Reading a nanobody interface through its substitutions

The starting design is a nanobody modelled against a winged helix-turn-helix transcriptional regulator from Clostridia, resting on a mostly helical surface. Everything said here about structure and binding is computed, and none of it has been tested by experiment.

Target sequence: MPDIIDIWIHMKAILRSARQIVNSELASLNLTGAEGDIIFHLLSKSGGLSQENLAERLDIGKAAISRTVNSLDVKGYIHRERQADDSRTYCVTLTDTAKDASEKIEHAYKVVYETALQGIGESEFQRFDRLLGKVYKNLNS

Starting nanobody: QVQLVESGGGLVQAEGSLRLSCLVSGDVLFVFEMGWYRQAPGKQREFVARIFFSGLINYADSVRGRFTISKDNSKKTLYLQMGSLQPEDTAVYYCRLDSSSDYWGQGTQVTVSS

The predicted pose of the binder on its target:
Amino acid sequence: MPDIIDIWIHMKAILRSARQIVNSELASLNLTGAEGDIIFHLLSKSGGLSQENLAERLDIGKAAISRTVNSLDVKGYIHRERQADDSRTYCVTLTDTAKDASEKIEHAYKVVYETALQGIGESEFQRFDRLLGKVYKNLNS
Amino acid sequence: QVQLVESGGGLVQAEGSLRLSCLVSGDVLFVFEMGWYRQAPGKQREFVARIFFSGLINYADSVRGRFTISKDNSKKTLYLQMGSLQPEDTAVYYCRLDSSSDYWGQGTQVTVSS
């Protein structure tokens, strides 16, 4: 009989462990996991994303996204540009430095998913995803 | 028991088009990175196109603008749409699934005649 408290403890530990793997994989690029998350979400977005959209996707506050985006800018991984139709909104795009590192960044997240899903088949994963989605909706309705 | 089966190869004239398919079967998650490679006679296998986990797509310089990679998760199928084919594109084309294990298909022959 699973203990309901253990479910929440496991969820928190899963997120911490995934972050540690990403940190380890990205250390040679001098990137934190938080910085890697931003780059990863931009890899398939050729036009970039607004700083506001990034905060929503990553479920982090305005201060945290601002600090992380600023760090990436200083490190040369992103550009920030004001959007022409909204002078208070910044669009965040990847630099050539980030694009050149794209395969290593992809690999970091691949390692997380390959490690986490080892021994889990397609039908089990689909059931897991469906249940997780239901829990998410219950907590966010 | 993971299998990758390529199809859609054949003989085509220069400037022609072909669409390759790679059906993935077996107990493997289809979300990991997949790609196409090719091997011409007497040459080493070379990269053609890849879809990464994030949805990022890379092409070899030699095929950029002429080839399009895509996948259909519901059908567990990877595609390569090849346009403006030239004789130097003649090769056996292989599908790859790069997960915790490295899976390859048997290959499908593409021959482009002048």

Residues are numbered sequentially along each chain, not by an antibody scheme. The nanobody's CDR1 loop lies against target Tyr113, Leu117, Glu122 and Phe125. CDR2 covers target Phe40 and Leu43 and the acidic Glu103 and Glu106, while CDR3 reaches target Lys110. Each variant is built on, and compared with, the best design so far, called the working design.

In CDR3, Ser100 only grazes target Glu114. Is p.Ser100Arg predicted to be better, worse or a tie? Better, and it becomes the working design. Arginine lies against target Leu117 and hydrogen-bonds to the backbone of target Leu117 and Ile120. Its length probably lets it reach carbonyl oxygens that serine cannot.

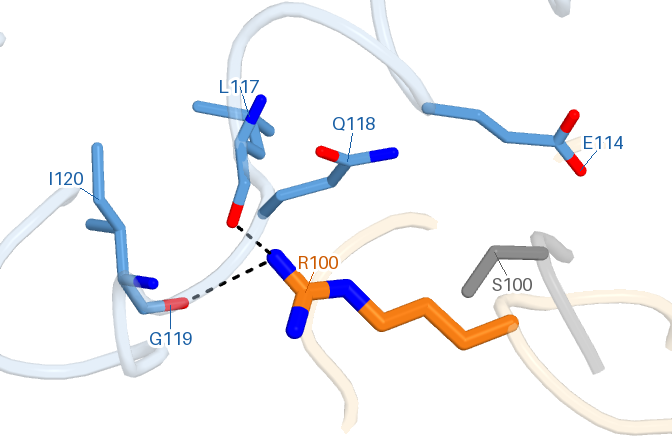
The p.Ser100Arg site near target Glu114, Leu117 and Ile120, with the old side chain gray, the new one orange and target residues blue. In every panel, a dashed line is a polar contact in that particular model; the text counts only contacts that most of the models share.

Phe30 in CDR1 sits against target Tyr113, Leu117 and Phe125. Would p.Phe30Gln enhance affinity, reduce it or leave it alone? It sharply reduces predicted affinity, and the variant cannot be placed on the target with confidence. A polar amide is likely a poor replacement for a ring among three hydrophobic neighbours, so Phe30 stays.

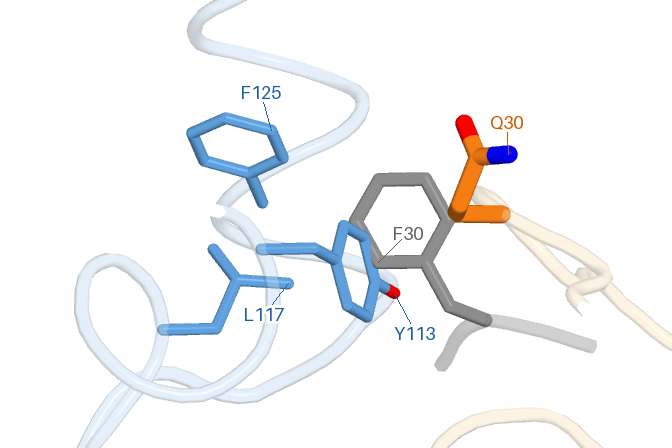
The p.Phe30Gln site with target Tyr113, Leu117 and Phe125.

Next door, Leu29 touches target Leu117, Glu122 and Phe125, and its backbone hydrogen-bonds to that glutamate. What is the net effect of p.Leu29Val? A net gain in predicted binding, which is carried forward. Valine keeps the backbone bond and meets target Glu122, Phe125 and Gln126. The shorter hydrophobic side chain may seat the loop more comfortably.

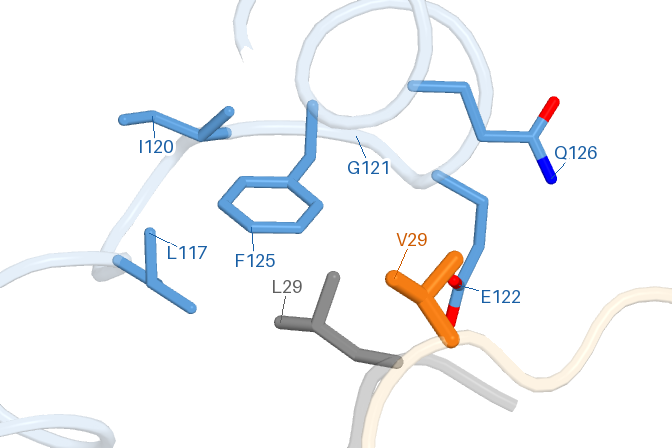
The p.Leu29Val site with target Leu117, Glu122, Phe125 and Gln126.

With Val29 resting on target Glu122, Phe125 and Gln126, where does p.Val29Arg stand? Behind the working design in predicted binding, so valine remains. Arginine keeps the backbone bond and the contact with target Gln126, and forms a salt bridge to target Asp129. However, it no longer packs against target Glu122 or Phe125, and the new charge pair apparently fails to repay that loss.

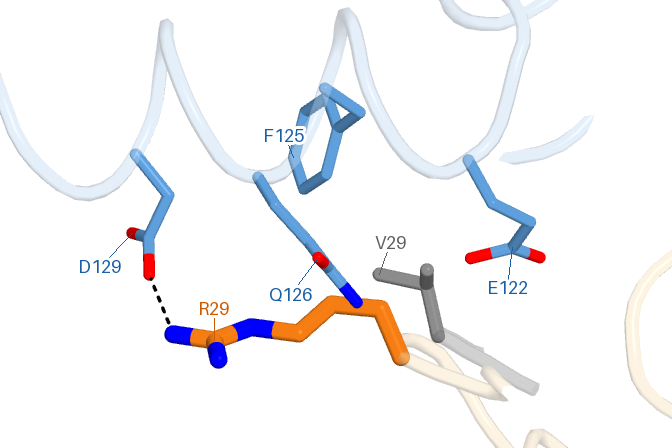
The p.Val29Arg site with target Glu122, Phe125, Gln126 and Asp129.

Phe32, also in CDR1, leans on target Lys110, Tyr113 and Glu114. Is p.Phe32His worth pursuing? No, it is predicted to bind worse. Histidine retains only target Lys110. Nearby, Val29 picks up target Leu117 but loses its backbone bond, and Phe30 trades target Leu117 and Phe125 for Tyr113. The smaller, more polar ring seems to unsettle the whole loop.

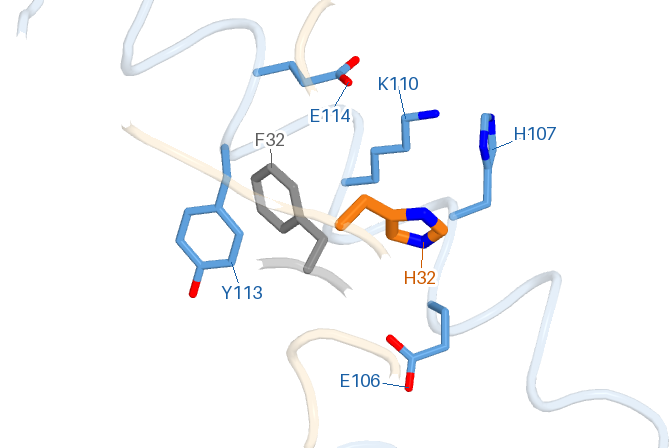
The p.Phe32His site with target Lys110, Tyr113 and Glu114.

In the working design, Arg100 hydrogen-bonds to the backbone of target Ile120. Does p.Arg100Leu come out better, worse or tied? Worse in the model, and arginine is kept. Leucine finds contacts with target Leu117 and Glu122, while Val29 stops packing against that glutamate. Leucine's side chain cannot donate a hydrogen bond, which suggests that arginine's polar tip matters as well as its reach.

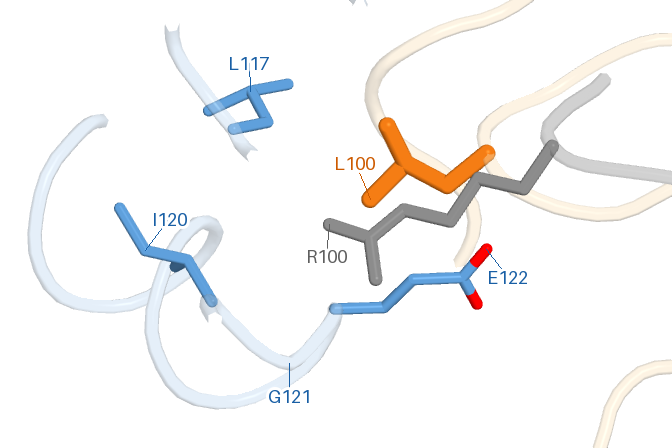
The p.Arg100Leu site with target Leu117, Ile120 and Glu122.

In CDR2, Arg50 forms a salt bridge with target Glu103, and Gly55 just brushes target Ser44. Is p.Arg50Lys + p.Gly55His affinity-enhancing, affinity-reducing or neutral? Strongly affinity-reducing by prediction, with no reliable binding pose, so both are dropped. Lysine may not reproduce arginine's bridging geometry, or histidine may crowd a turn that suits glycine. The paired change cannot tell these apart.

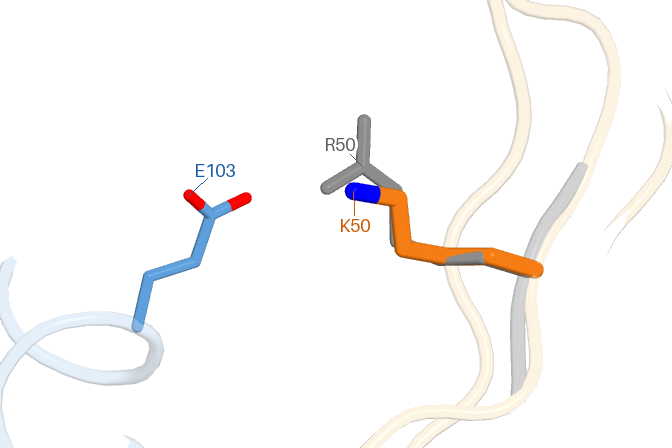
The p.Arg50Lys site with target Glu103, shown with the variant overlaid on the earlier design's pose.

Asn58 in CDR2 now makes only marginal contact with target Glu103, and Ser101 in CDR3 has no lasting target partner. What does p.Asn58Lys + p.Ser101Gly do to binding overall? It brings a predicted net gain, and both substitutions join the working design. Lys58 hydrogen-bonds to target Ser102 and forms a salt bridge with target Glu103, while Gly101 stays clear. Elsewhere, Phe30 gains contact with target Tyr113, and Asp27 comes near the like-charged target Glu122. A positive charge suits this acidic patch, but neither substitution is tested alone.

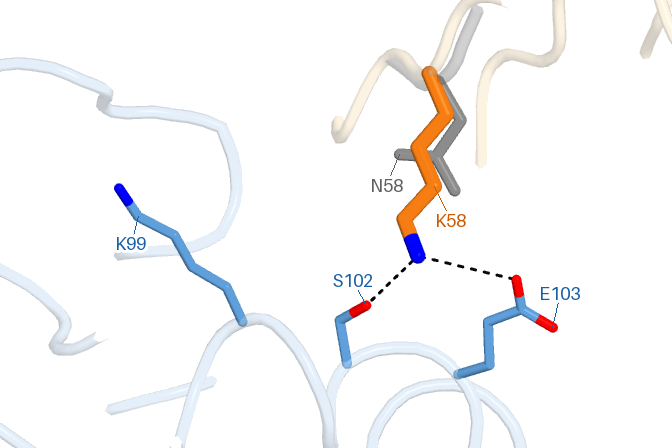
The p.Asn58Lys site with target Lys99, Ser102 and Glu103.

Leu56 in CDR2 rests against target Leu43. Where does p.Leu56Asp stand relative to the working design? Far behind in predicted binding, and it is set aside. Aspartate still touches target Leu43, but the pose shifts. Lys58 loses its salt bridge to target Glu103, and Val28 loses a backbone bond to target Glu122. In this setting, the carboxylate seems to gain no polar partner to offset sitting beside a leucine.

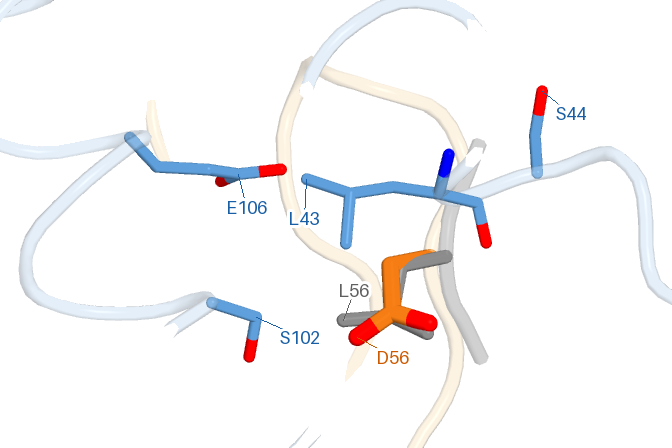
The p.Leu56Asp site with target Leu43, Ser44, Ser102 and Glu106.

Val31 in CDR1 has no consistent contact with the target, and Leu56 still meets target Leu43. Is p.Val31Ile + p.Leu56Asp worth taking further? No, it is predicted to bind far worse. Ile31 finds no steady partner either. Asp56 touches target Leu43 and lies near the like-charged Glu106, and the same Val28 and Lys58 bonds disappear. Aspartate alone produces a similar drop, so it is the likely cause, with no evident rescue from isoleucine.

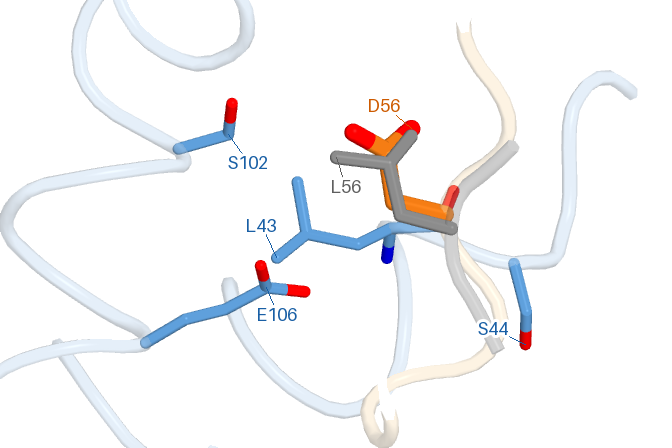
The p.Leu56Asp site in the paired variant, with target Leu43, Ser102 and Glu106.

Val29 currently touches target Gly121, Glu122 and Phe125. Ser54 in CDR2 nestles against target Phe40 and Leu43, hydrogen-bonds to target Glu106, and bonds through backbone to target Ser44. Is p.Val29Asp + p.Ser54Lys better, worse or a tie? Far worse by prediction, with no trustworthy pose, and neither is kept. Aspartate could be repelled by target Glu122, and lysine could be too long for serine's space. Either or both may be responsible.

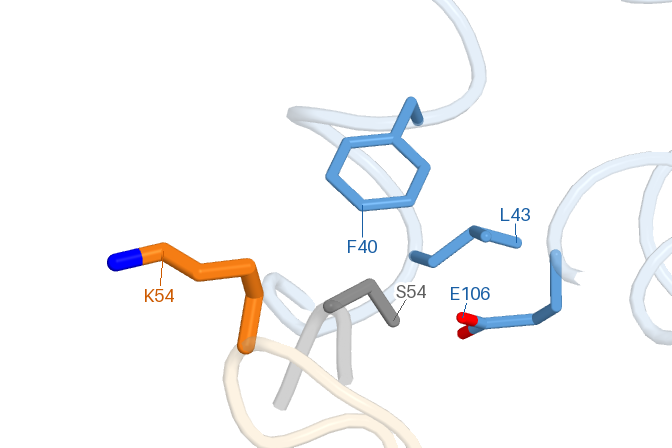
The p.Ser54Lys site with target Phe40, Leu43 and Glu106, shown with the variant overlaid on the earlier design's pose.

How should p.Ser54Tyr be classed, given that it replaces the same serine among target Phe40, Leu43, Ser44 and Glu106? As strongly affinity-reducing in the model, which again gives no dependable pose, so serine stays. Tyrosine also has a hydroxyl, but carries it at the far end of a bulky ring. The site probably has room only for a small side chain.

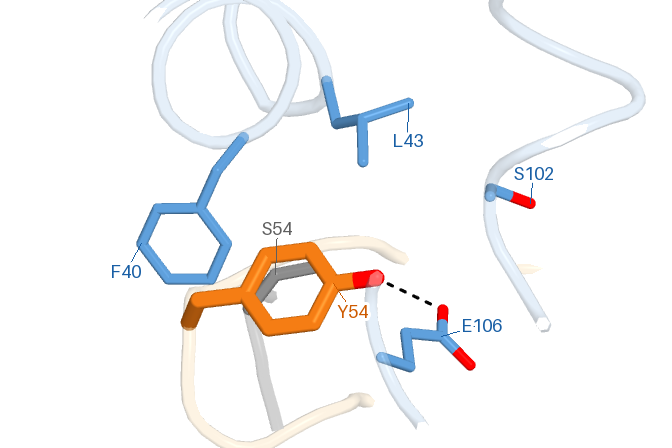
The p.Ser54Tyr site with target Phe40, Leu43, Ser102 and Glu106.

What is the net effect of p.Val29Asn + p.Ser54Met, which alters both the valine beside target Phe125 and the serine bonded to target Glu106? A large predicted loss, with the placement left uncertain, and the pair is discarded. Asparagine makes a hydrophobic contact polar, while methionine adds bulk and removes the hydroxyl. The result fits a cramped position 54, although the two effects cannot be separated.

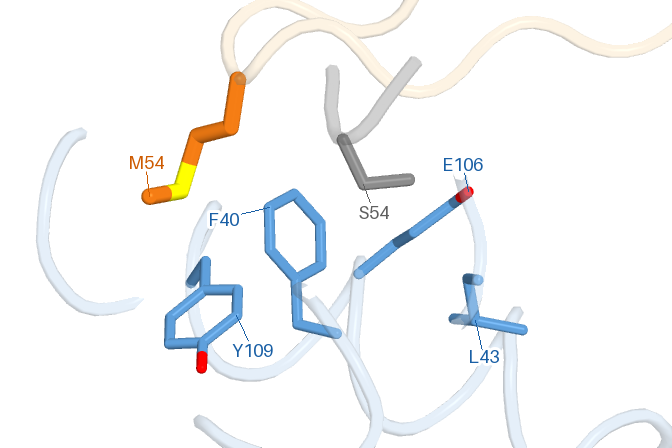
The p.Ser54Met site with target Phe40, Leu43, Glu106 and Tyr109.

Phe53 in CDR2 sits among the target aromatics Phe40, Tyr109 and Tyr113. Does p.Phe53Trp land ahead of the working design, behind it or level? Behind in predicted binding, so phenylalanine is retained. Tryptophan touches the same three residues, and the contacts alone do not explain the drop. The larger ring may simply fit less well.

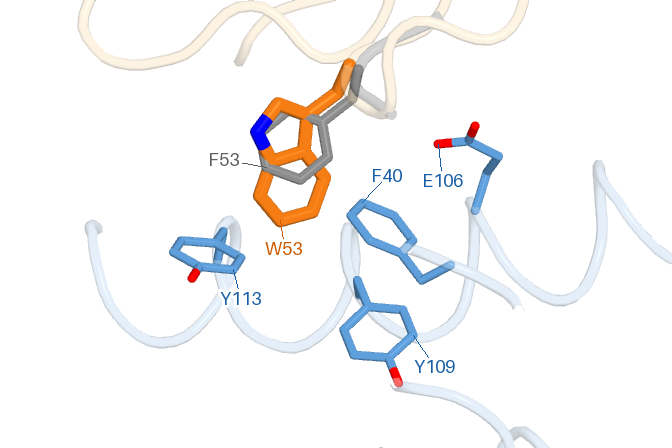
The p.Phe53Trp site with target Phe40, Tyr109 and Tyr113.

Phe52 in CDR2 lies across target Glu103 and Glu106, and Leu56 against target Leu43. Is p.Phe52Gly + p.Leu56Asp worth pursuing? Yes, it is predicted to bind better, and it becomes the working design. Gly52 hardly reaches target Glu106. Asp56 keeps target Leu43 and now touches and hydrogen-bonds to target Ser102, though it is still close to target Glu106. Arg50 moves its salt bridge from target Glu103 to Glu106 while packing against Glu103. In CDR1, Val29 regains target Gln126, Val28 loses its backbone bond, and Asp27 is no longer close to target Glu122.

The same aspartate fares badly with Phe52 present, so its effect depends on context. Removing the ring may let CDR2 settle where the carboxylate finds a partner and Arg50 can offset the nearby negative charge. Glycine is not tested alone, so whether aspartate helps or is merely tolerated is unknown.

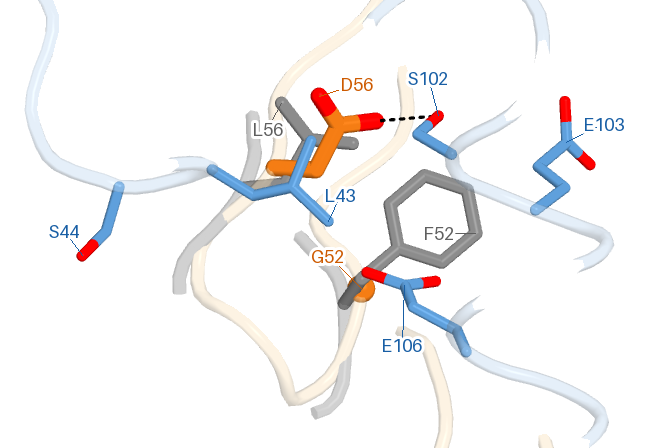
The p.Phe52Gly + p.Leu56Asp sites with target Leu43, Ser102, Glu103 and Glu106.

Asp98 in CDR3 forms a salt bridge with target Lys110. Does p.Asp98Gln rate as better, worse or a tie? Worse by prediction, and aspartate stays. Glutamine still hydrogen-bonds to the lysine, but a neutral amide probably cannot match the attraction between opposite charges.

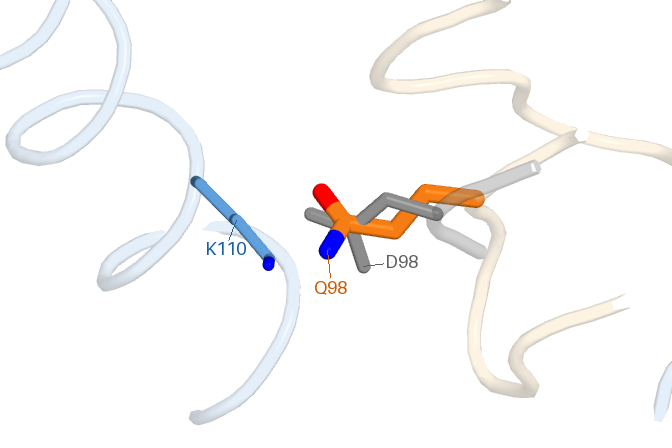
The p.Asp98Gln site with target Lys110.

In the remodelled CDR2, Ser54 touches target Phe40, Leu43 and Glu106, with both side-chain and backbone hydrogen bonds to that glutamate. Is p.Ser54Tyr affinity-enhancing, affinity-reducing or neutral here? Strongly affinity-reducing in the prediction, with no convincing pose, and it is not adopted. Whatever room Gly52 creates does not appear to extend to position 54.

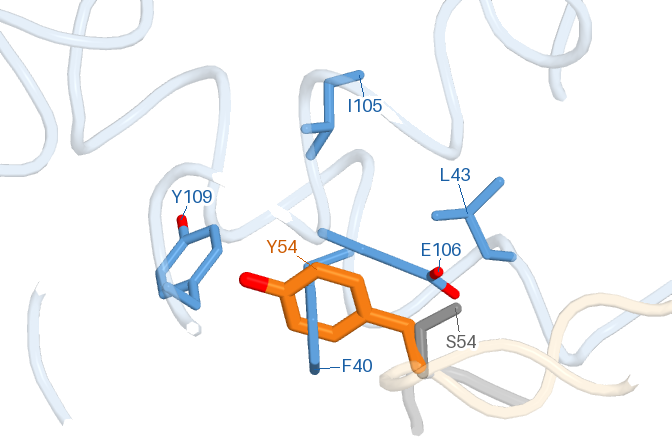
The p.Ser54Tyr site with target Phe40, Leu43, Glu106 and Tyr109, shown with the variant overlaid on the earlier design's pose.

The best design overall is p.Leu29Val + p.Phe52Gly + p.Leu56Asp + p.Asn58Lys + p.Ser100Arg + p.Ser101Gly. It is predicted to bind far better than the start, with a confidently modelled interface.

Final nanobody: QVQLVESGGGLVQAEGSLRLSCLVSGDVVFVFEMGWYRQAPGKQREFVARIGFSGDIKYADSVRGRFTISKDNSKKTLYLQMGSLQPEDTAVYYCRLDSRGDYWGQGTQVTVSS

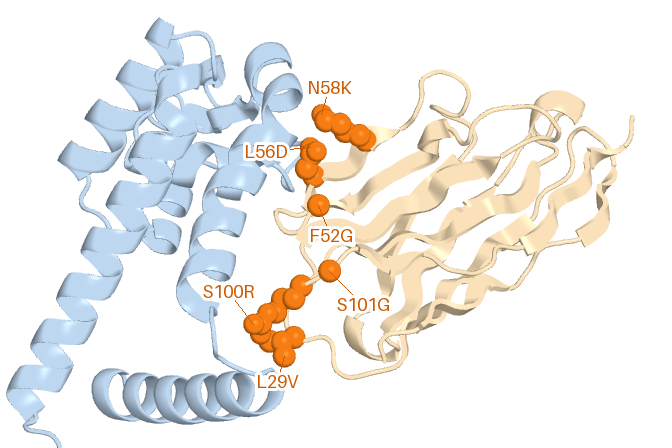
The whole final complex, with the target pale blue, the nanobody pale orange and side chains that differ from the start as orange spheres.

Against this target, the predictions favor hydrophobic side chains of the right size on the surface running from target Phe40 through Tyr113 and Leu117 to Phe125. That means phenylalanine at binder positions 30, 32 and 53, and a compact valine at 29. They also favor Ser54 bonding to target Glu106, Asp98 paired with target Lys110, and Arg100 donating hydrogen bonds to the backbone of target Leu117 and Ile120.

Around the target's acidic patch, the favored arrangement has Arg50 bridging to target Glu106, and Lys58 bonding to target Ser102 and the backbone of Lys99. Gly52 and Asp56 are supported only as a pair. The predictions argue against bulk at binder position 54, a larger ring at 53, more polar replacements at 29, 30 and 32, removing the charge at 98 or 100, and aspartate at 56 while Phe52 remains.